# Side-chain swaps in a nanobody against a BON domain-containing protein

The target is a BON domain-containing protein from Streptosporangiales.

Target sequence: MDIWDPPHYVAARVQRAIAEDERTNELGIKVDIRGDQLFLRGQVCEEDQRERVAEVAAEAAPGLVVHNEVICVAVGEPGEEELL

Starting nanobody, numbered sequentially along the chain: QVQLQESGGGLVQAGGSLRLSCTTSGFTGDFLILSWFRQAPGEEREFVGEIDENGGRTRYADSVKGRFTISRDNAKNTFYLQMNSLKTEDTAVYYCARFATGYSGGSYTAGTAPWGQGTQVTVSS

Predicted structure:
Amino acid sequence: MDIWDPPHYVAARVQRAIAEDERTNELGIKVDIRGDQLFLRGQVCEEDQRERVAEVAAEAAPGLVVHNEVICVAVGEPGEEELL
Amino acid sequence: QVQLQESGGGLVQAGGSLRLSCTTSGFTGDFLILSWFRQAPGEEREFVGEIDENGGRTRYADSVKGRFTISRDNAKNTFYLQMNSLKTEDTAVYYCARFATGYSGGSYTAGTAPWGQGTQVTVSS
Repeated sequence: MDIWDPPHYVAARVQRAIAEDERTNELGIKVDIRGDQLFLRGQVCEEDQRERVAEVAAEAAPGLVVHNEVICVAVGEPGEEELL
Repeated sequence: QVQLQESGGGLVQAGGSLRLSCTTSGFTGDFLILSWFRQAPGEEREFVGEIDENGGRTRYADSVKGRFTISRDNAKNTFYLQMNSLKTEDTAVYYCARFATGYSGGSYTAGTAPWGQGTQVTVSS
């Protein structure tokens, strides 16, 4: 844990860690830090991706409380043309 | 928006050295962390090392520690990866990426870093 690092470096380090992980590097995740709280925001297609992002963030920012606000939105097929 | 461009890759014999460069085009952006990554074919992208903007504080992956050194020039728009004692395992496409943080409303926000095209390093035995 880098308890001496300022919050703006911690936020950048978390985003760097997200960029490193193959499962999370293509997700549009935003990292917000306020005090000792870390917030993850964005949308993903699967719960495994949502969980992975939180794991990556927790490892990169030990000592912060991680709030996983990433929304898991199931990707549906586009609406099919309906015959009336 | 600033794009980072990697250069300096090439073919080198094991035990040799190369210096890679990462430059910005057209704009000097704020860098809190500049990182080097690498990816060999069929492998996951691997962290190599990073440097922060304030004091040249550096951090390296264990696989390259003692052999690679990250530095920057005085104009702060060019960063270098000096690679010494190269091994065949160092063969990869090398990427640089910047990570920056905005501050607003009492919070610090960092977004996704875009990847460049990279520069190929090939180490022959």

Every structure here, and every gain, loss or lack of change, is computed rather than measured.

Trial 1. G105->W and Y108->H go into CDR3 together, and the predicted effect is negative. In the starting design, the G105 backbone hydrogen-bonds to target R34, while Y108 lies against target P7 and H8 and pairs its backbone with target I33. The variant cannot be placed reliably. Either added bulk at the glycine or a smaller ring at 108 could be responsible.

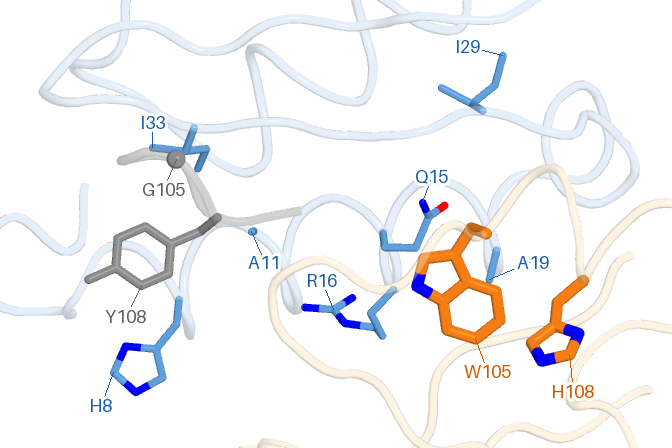
G105->W and Y108->H overlaid on the earlier pose near target H8, Q15 and I33, with old side chains gray, new ones orange and target residues blue. These views use one predicted model apiece and draw its polar contacts as dashes; only those that persist from model to model count as bonds in the text.

Trial 2. The paired CDR3 swaps S107->D and T109->V are expected to hurt. S107 rests against target R34, and T109 touches and hydrogen-bonds to D32 on the same target strand. No dependable pose emerges. Valine lacks the threonine hydroxyl, and the new aspartate might repel target D32, but the two effects cannot be separated.

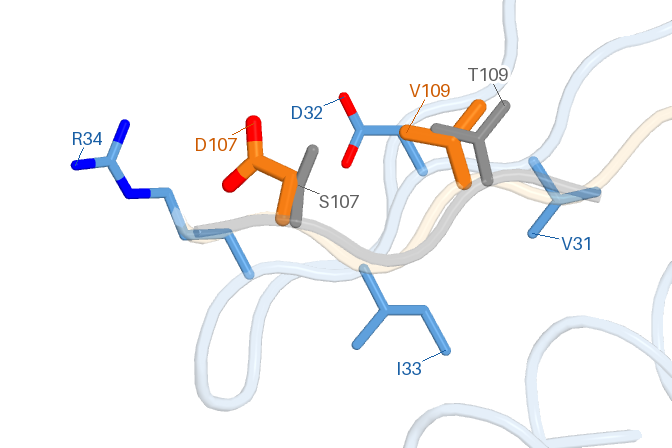
S107->D and T109->V beside target V31, D32, I33 and R34.

Trial 3. For G111->D in CDR3, the predicted effect is neutral. The glycine's backbone hydrogen bond to target Q15 gives way to contact between the aspartate and target K30, with small packing shifts elsewhere. Gains and losses may roughly cancel, and the starting sequence remains the working design.

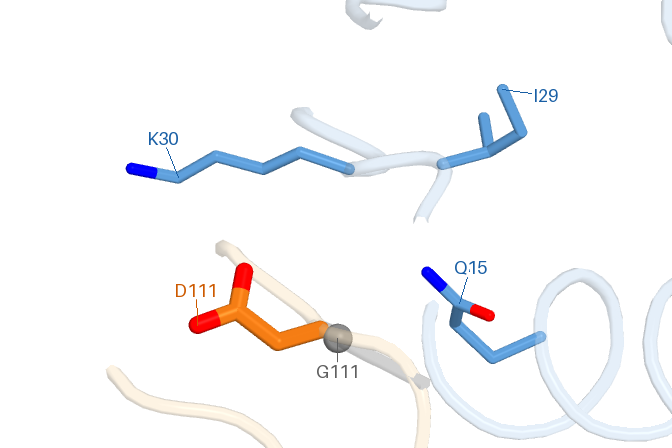
G111->D with target Q15, I29 and K30.

Trial 4. Combining F99->D with G105->W, both in CDR3, has a negative predicted effect. F99 lies across A12, Q15, R16 and A19 of the target helix, and the variant has no trustworthy pose. A small charged group seems a poor substitute for that ring, although the tryptophan could also contribute.

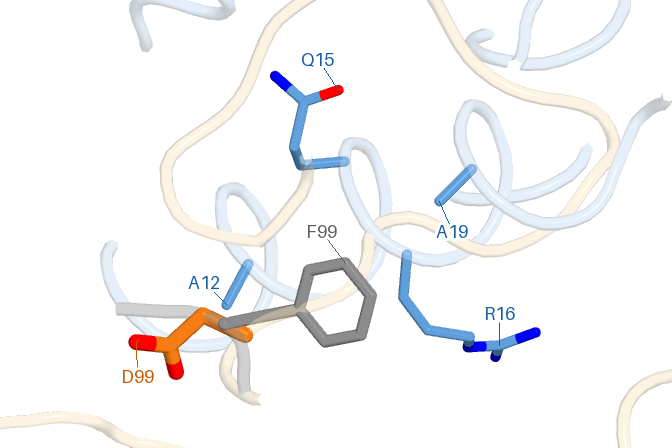
F99->D overlaid on the earlier pose, with target A12, Q15, R16 and A19.

Trial 5. S107->T, a single swap in CDR3, is expected to help. Where serine simply touches target R34, threonine hydrogen-bonds to it and sits against target D32. Binder T112 also picks up contact with target G28. The extra methyl group plausibly adds packing while orienting the hydroxyl along the strand. T107 enters the working design.

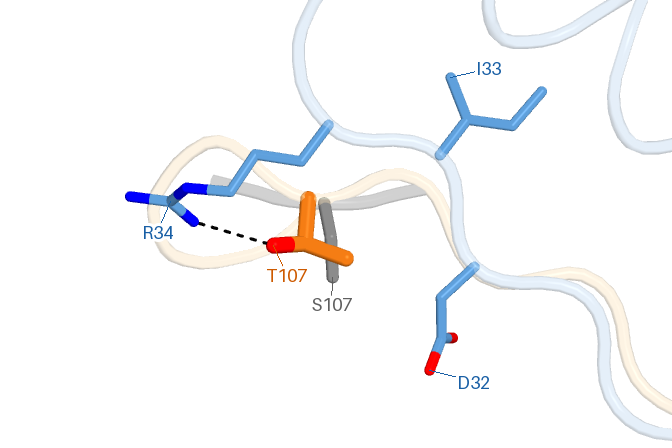
S107->T beside target D32, I33 and R34.

Trial 6. With F99->L, the predicted effect is strongly negative. The phenylalanine covers the target helix from A12 to A19, and with leucine the complex is no longer modelled with confidence. Hydrophobicity alone appears insufficient here, perhaps because a branched side chain cannot reproduce the ring's broad, flat face.

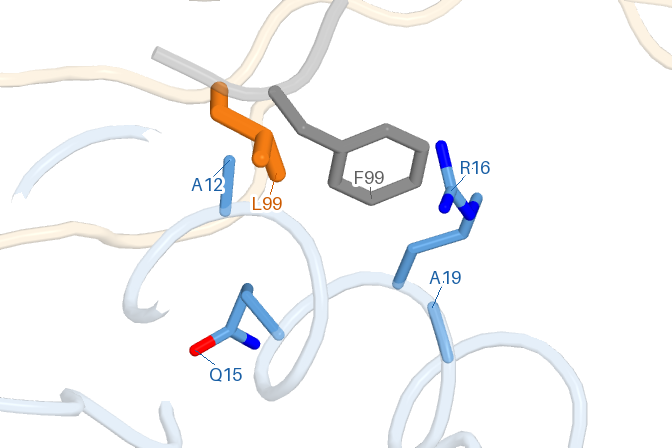
F99->L facing target A12, Q15, R16 and A19.

Trial 7. The CDR2 swap E50->Y is expected to hurt badly. E50 forms a salt bridge with target R16, which a neutral tyrosine cannot supply. The variant's placement is uncertain, so lost charge pairing and added bulk are only likely explanations.

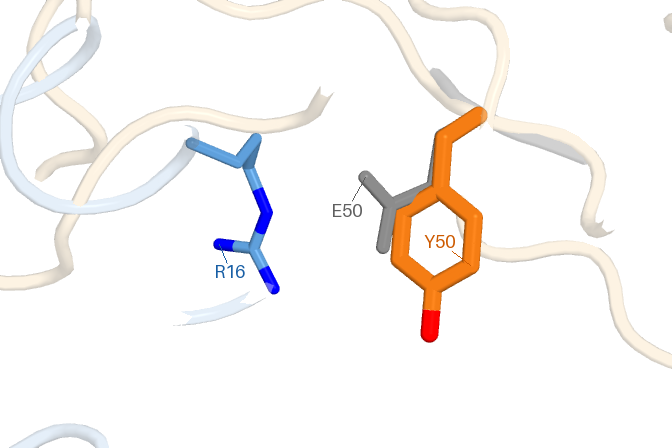
E50->Y overlaid on the earlier pose, next to target R16.

Trial 8. F99->H has a large negative predicted effect. Histidine keeps a ring where phenylalanine meets target A12, Q15, R16 and A19, but it is smaller and more polar, and no reliable pose results. Taken with the leucine result, this suggests that the site needs a side chain that is both aromatic and nonpolar.

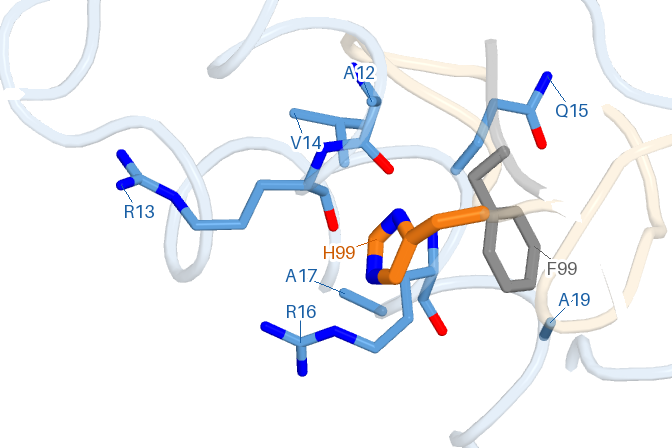
F99->H overlaid on the earlier pose, with target residues including A12, Q15, R16 and A19.

Trial 9. T101->V and G111->D are made together in CDR3, and the predicted effect is positive. T101 touches target H8 and hydrogen-bonds to the backbone of target H8 and A12. Valine trades those bonds for packing against target H8, A11 and A12, a largely nonpolar patch that should suit it. D111 keeps the backbone bond to target Q15. In CDR2, E50 gains a hydrogen bond to target Y9 and D52 gains one to target H8, while in CDR3, F99 loses touch with target A19. The neutral result for G111->D in trial 3 points toward the valine or the combination, but valine is not tested alone. Both swaps are carried forward.

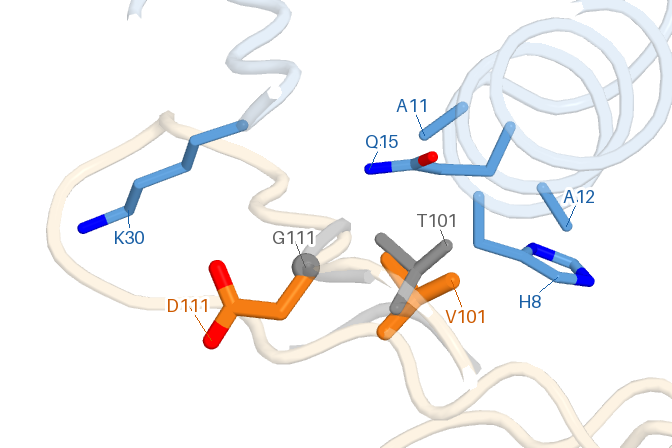
T101->V and G111->D with target H8, A11, A12, Q15 and K30.

Trial 10. A110->M in CDR3 is expected to hurt a great deal. The alanine nestles against target A11 and Q15, with its backbone hydrogen-bonded to target Q15 and V31, so it bridges helix and strand. The methionine variant cannot be positioned with confidence, probably because this junction has no room for a long side chain.

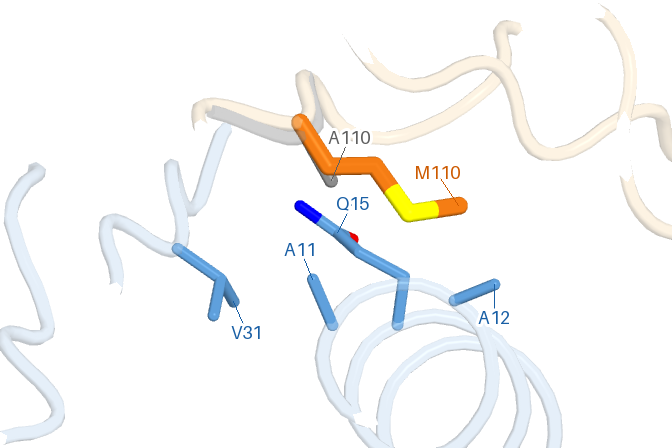
A110->M among target A11, A12, Q15 and V31.

Trial 11. The binder's CDR1 swap I33->Y leaves the prediction essentially unchanged. Tyrosine keeps the isoleucine's contact with target A12, reaches target Y9 and hydrogen-bonds to target H8. Binder F99 regains target A19, but binder D52 loses its own bond to H8, so the new contacts may partly just replace an old one. The working design keeps isoleucine.

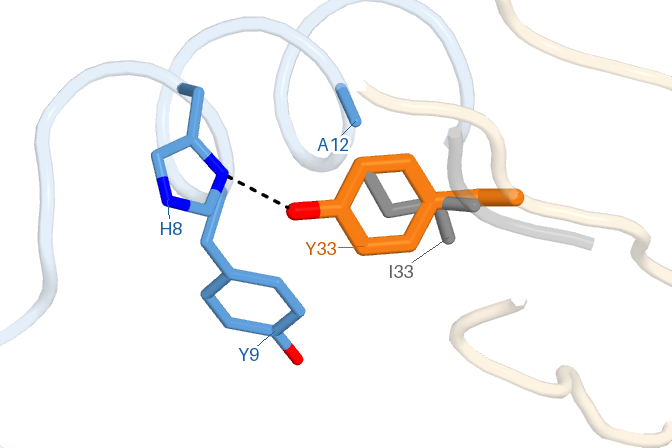
Binder I33->Y with target H8, Y9 and A12.

Trial 12. For D111->F, the predicted effect is sharply negative. The backbone hydrogen bond to target Q15 disappears, and the ring only grazes that residue. Binder E50 and D52 also lose their bonds to target Y9 and H8. A bulky group here seems to disturb the wider interface, and it removes a negative charge near target K30.

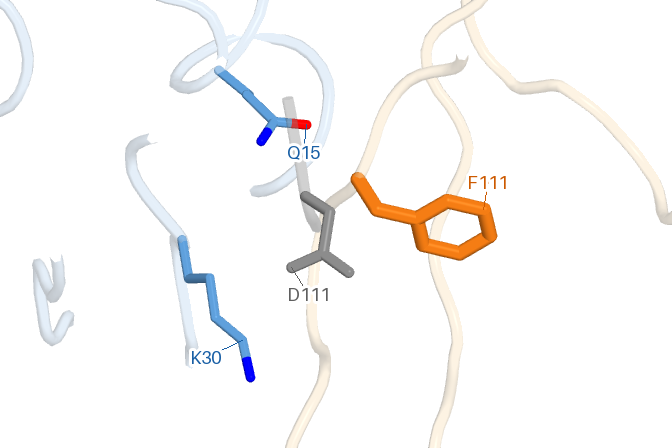
D111->F with target Q15 and K30.

Trial 13. I33->N in the binder is expected to hurt severely. Isoleucine sits against target A12, whereas the asparagine variant has no convincing pose. An amide is a poor partner for an alanine methyl group. Since tyrosine is tolerated, the requirement is probably nonpolar surface more than one exact shape.

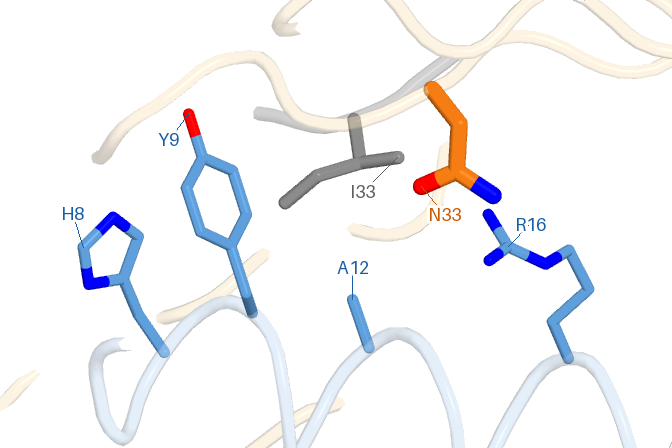
Binder I33->N with target H8, Y9, A12 and R16.

Trial 14. R59->W in CDR2 gives a strongly negative predicted effect. The arginine hydrogen-bonds to target Y9, though it lies close to the positive charges of target R13 and R16. Tryptophan would relieve that repulsion, yet the variant cannot be placed reliably. The polar contact may matter more than the repulsion, or the rigid indole may not fit.

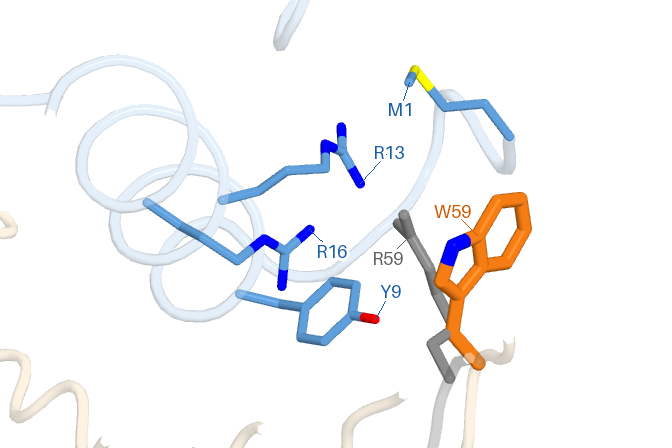
R59->W with target M1, Y9, R13 and R16.

Trial 15. D111->H is expected to hurt considerably. Histidine gives up the backbone bond to target Q15 and merely brushes target Q15, I29 and K30. That bond is also lost in trial 3 at no net cost, so its loss is unlikely to be the whole story. Like phenylalanine, histidine puts a ring where the tolerated residues are tiny or acidic.

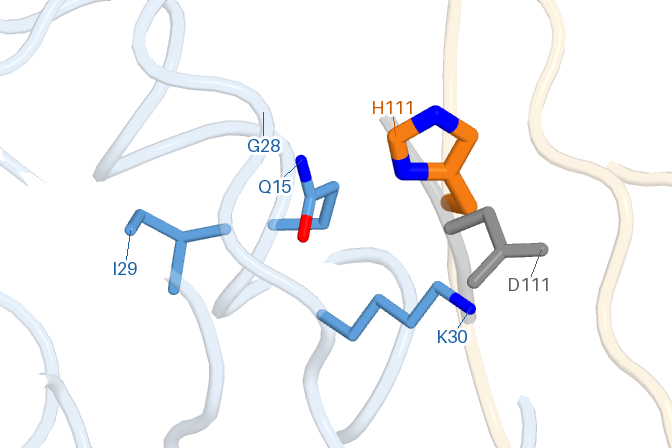
D111->H near target Q15, G28, I29 and K30.

Trial 16. The predicted effect of A113->S in CDR3 is positive. Neither residue makes lasting contact with the target, although elsewhere binder E50 gains packing against target R16 and binder D52 against target Y9. Any influence is presumably indirect, since the local contacts do not explain it. S113 joins the working design.

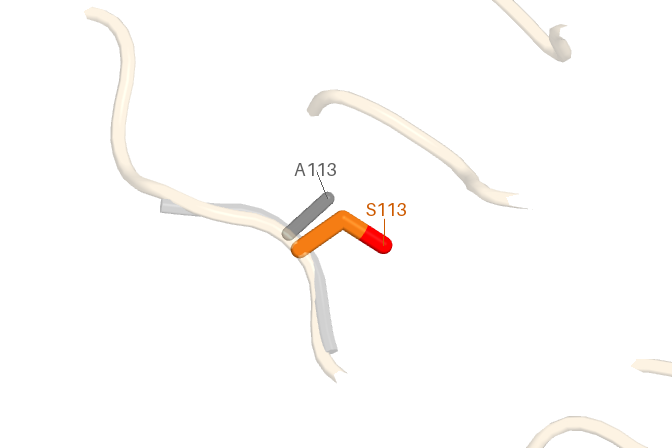
A113->S, with no target residue near enough to draw.

Trial 17. G102->T, also in CDR3, is expected to help. Position 102 has no consistent target partner before or after, and binder D52 loses its packing against target Y9, so the contacts do not account for the gain. Replacing a flexible glycine might steady the loop. T102 is carried forward.

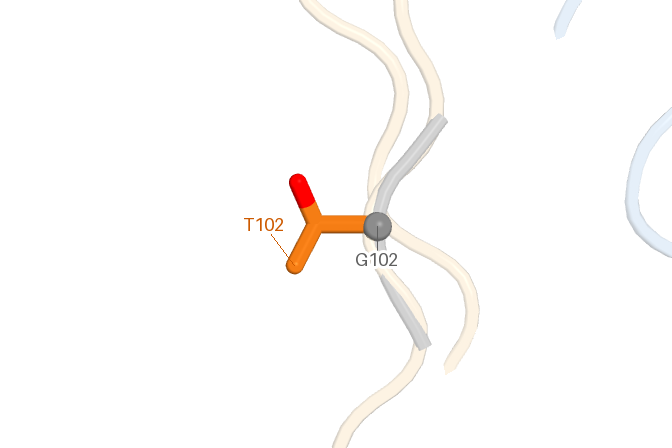
G102->T, with no target residue within drawing range.

Trial 18. E50->Y is made again, now in the updated working design, and the predicted effect is strongly negative. Glutamate here lies against target Y9 and R16, hydrogen-bonding to the first and forming a salt bridge with the second. Tyrosine retains only packing against Y9. Binder R59 also loses target Y9, and binder D111 loses its backbone bond to target Q15, which suggests that the glutamate helps seat the whole nanobody.

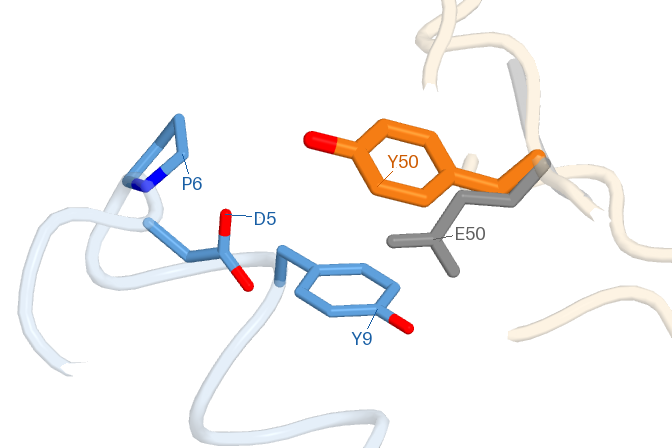
E50->Y with the earlier binder overlaid on the new pose, near target D5, P6 and Y9.

The best design overall is the one from trial 17, carrying T101->V, G102->T, S107->T, G111->D and A113->S, all in CDR3. It is predicted to be far better than the start, and its interface is modelled with confidence.

Final sequence: QVQLQESGGGLVQAGGSLRLSCTTSGFTGDFLILSWFRQAPGEEREFVGEIDENGGRTRYADSVKGRFTISRDNAKNTFYLQMNSLKTEDTAVYYCARFAVTYSGGTYTADTSPWGQGTQVTVSS

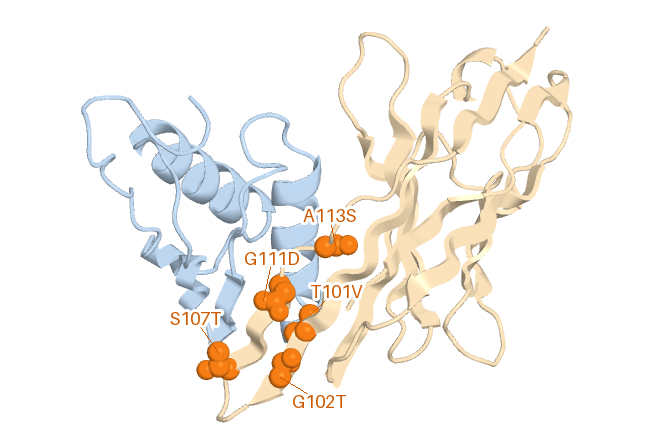
The whole final complex, with the target pale blue, the binder pale orange and side chains that differ from the start as orange spheres.

The predictions favor a binder that covers the target's helix while running CDR3 along the neighboring strand. On the helix, they favor phenylalanine at binder position 99 against target Q15, R16 and A19, and nonpolar surface at binder position 33 against target A12. Binder V101, introduced together with D111, fits against target H8 and A11. CDR2 supplies the polar partners: E50 pairs with target R16 and Y9, D52 bonds to target H8, and R57 and R59 form salt bridges with target D5 in the final model.

Along the strand, backbone hydrogen bonds link binder G105, Y108 and A110 to target R34, I33 and V31, while binder T107 and T109 offer hydroxyls to target R34 and D32. The predictions favor a small residue at binder position 110 and glycine or aspartate at 111, where the final aspartate forms a salt bridge with target K30. Binder T102 and S113 are favored despite having no steady target contact. The changes to avoid, as modelled, are bulk at binder positions 110 and 111, large aromatics in place of E50 or R59, a small polar residue at 33, and anything smaller or more polar than phenylalanine at 99.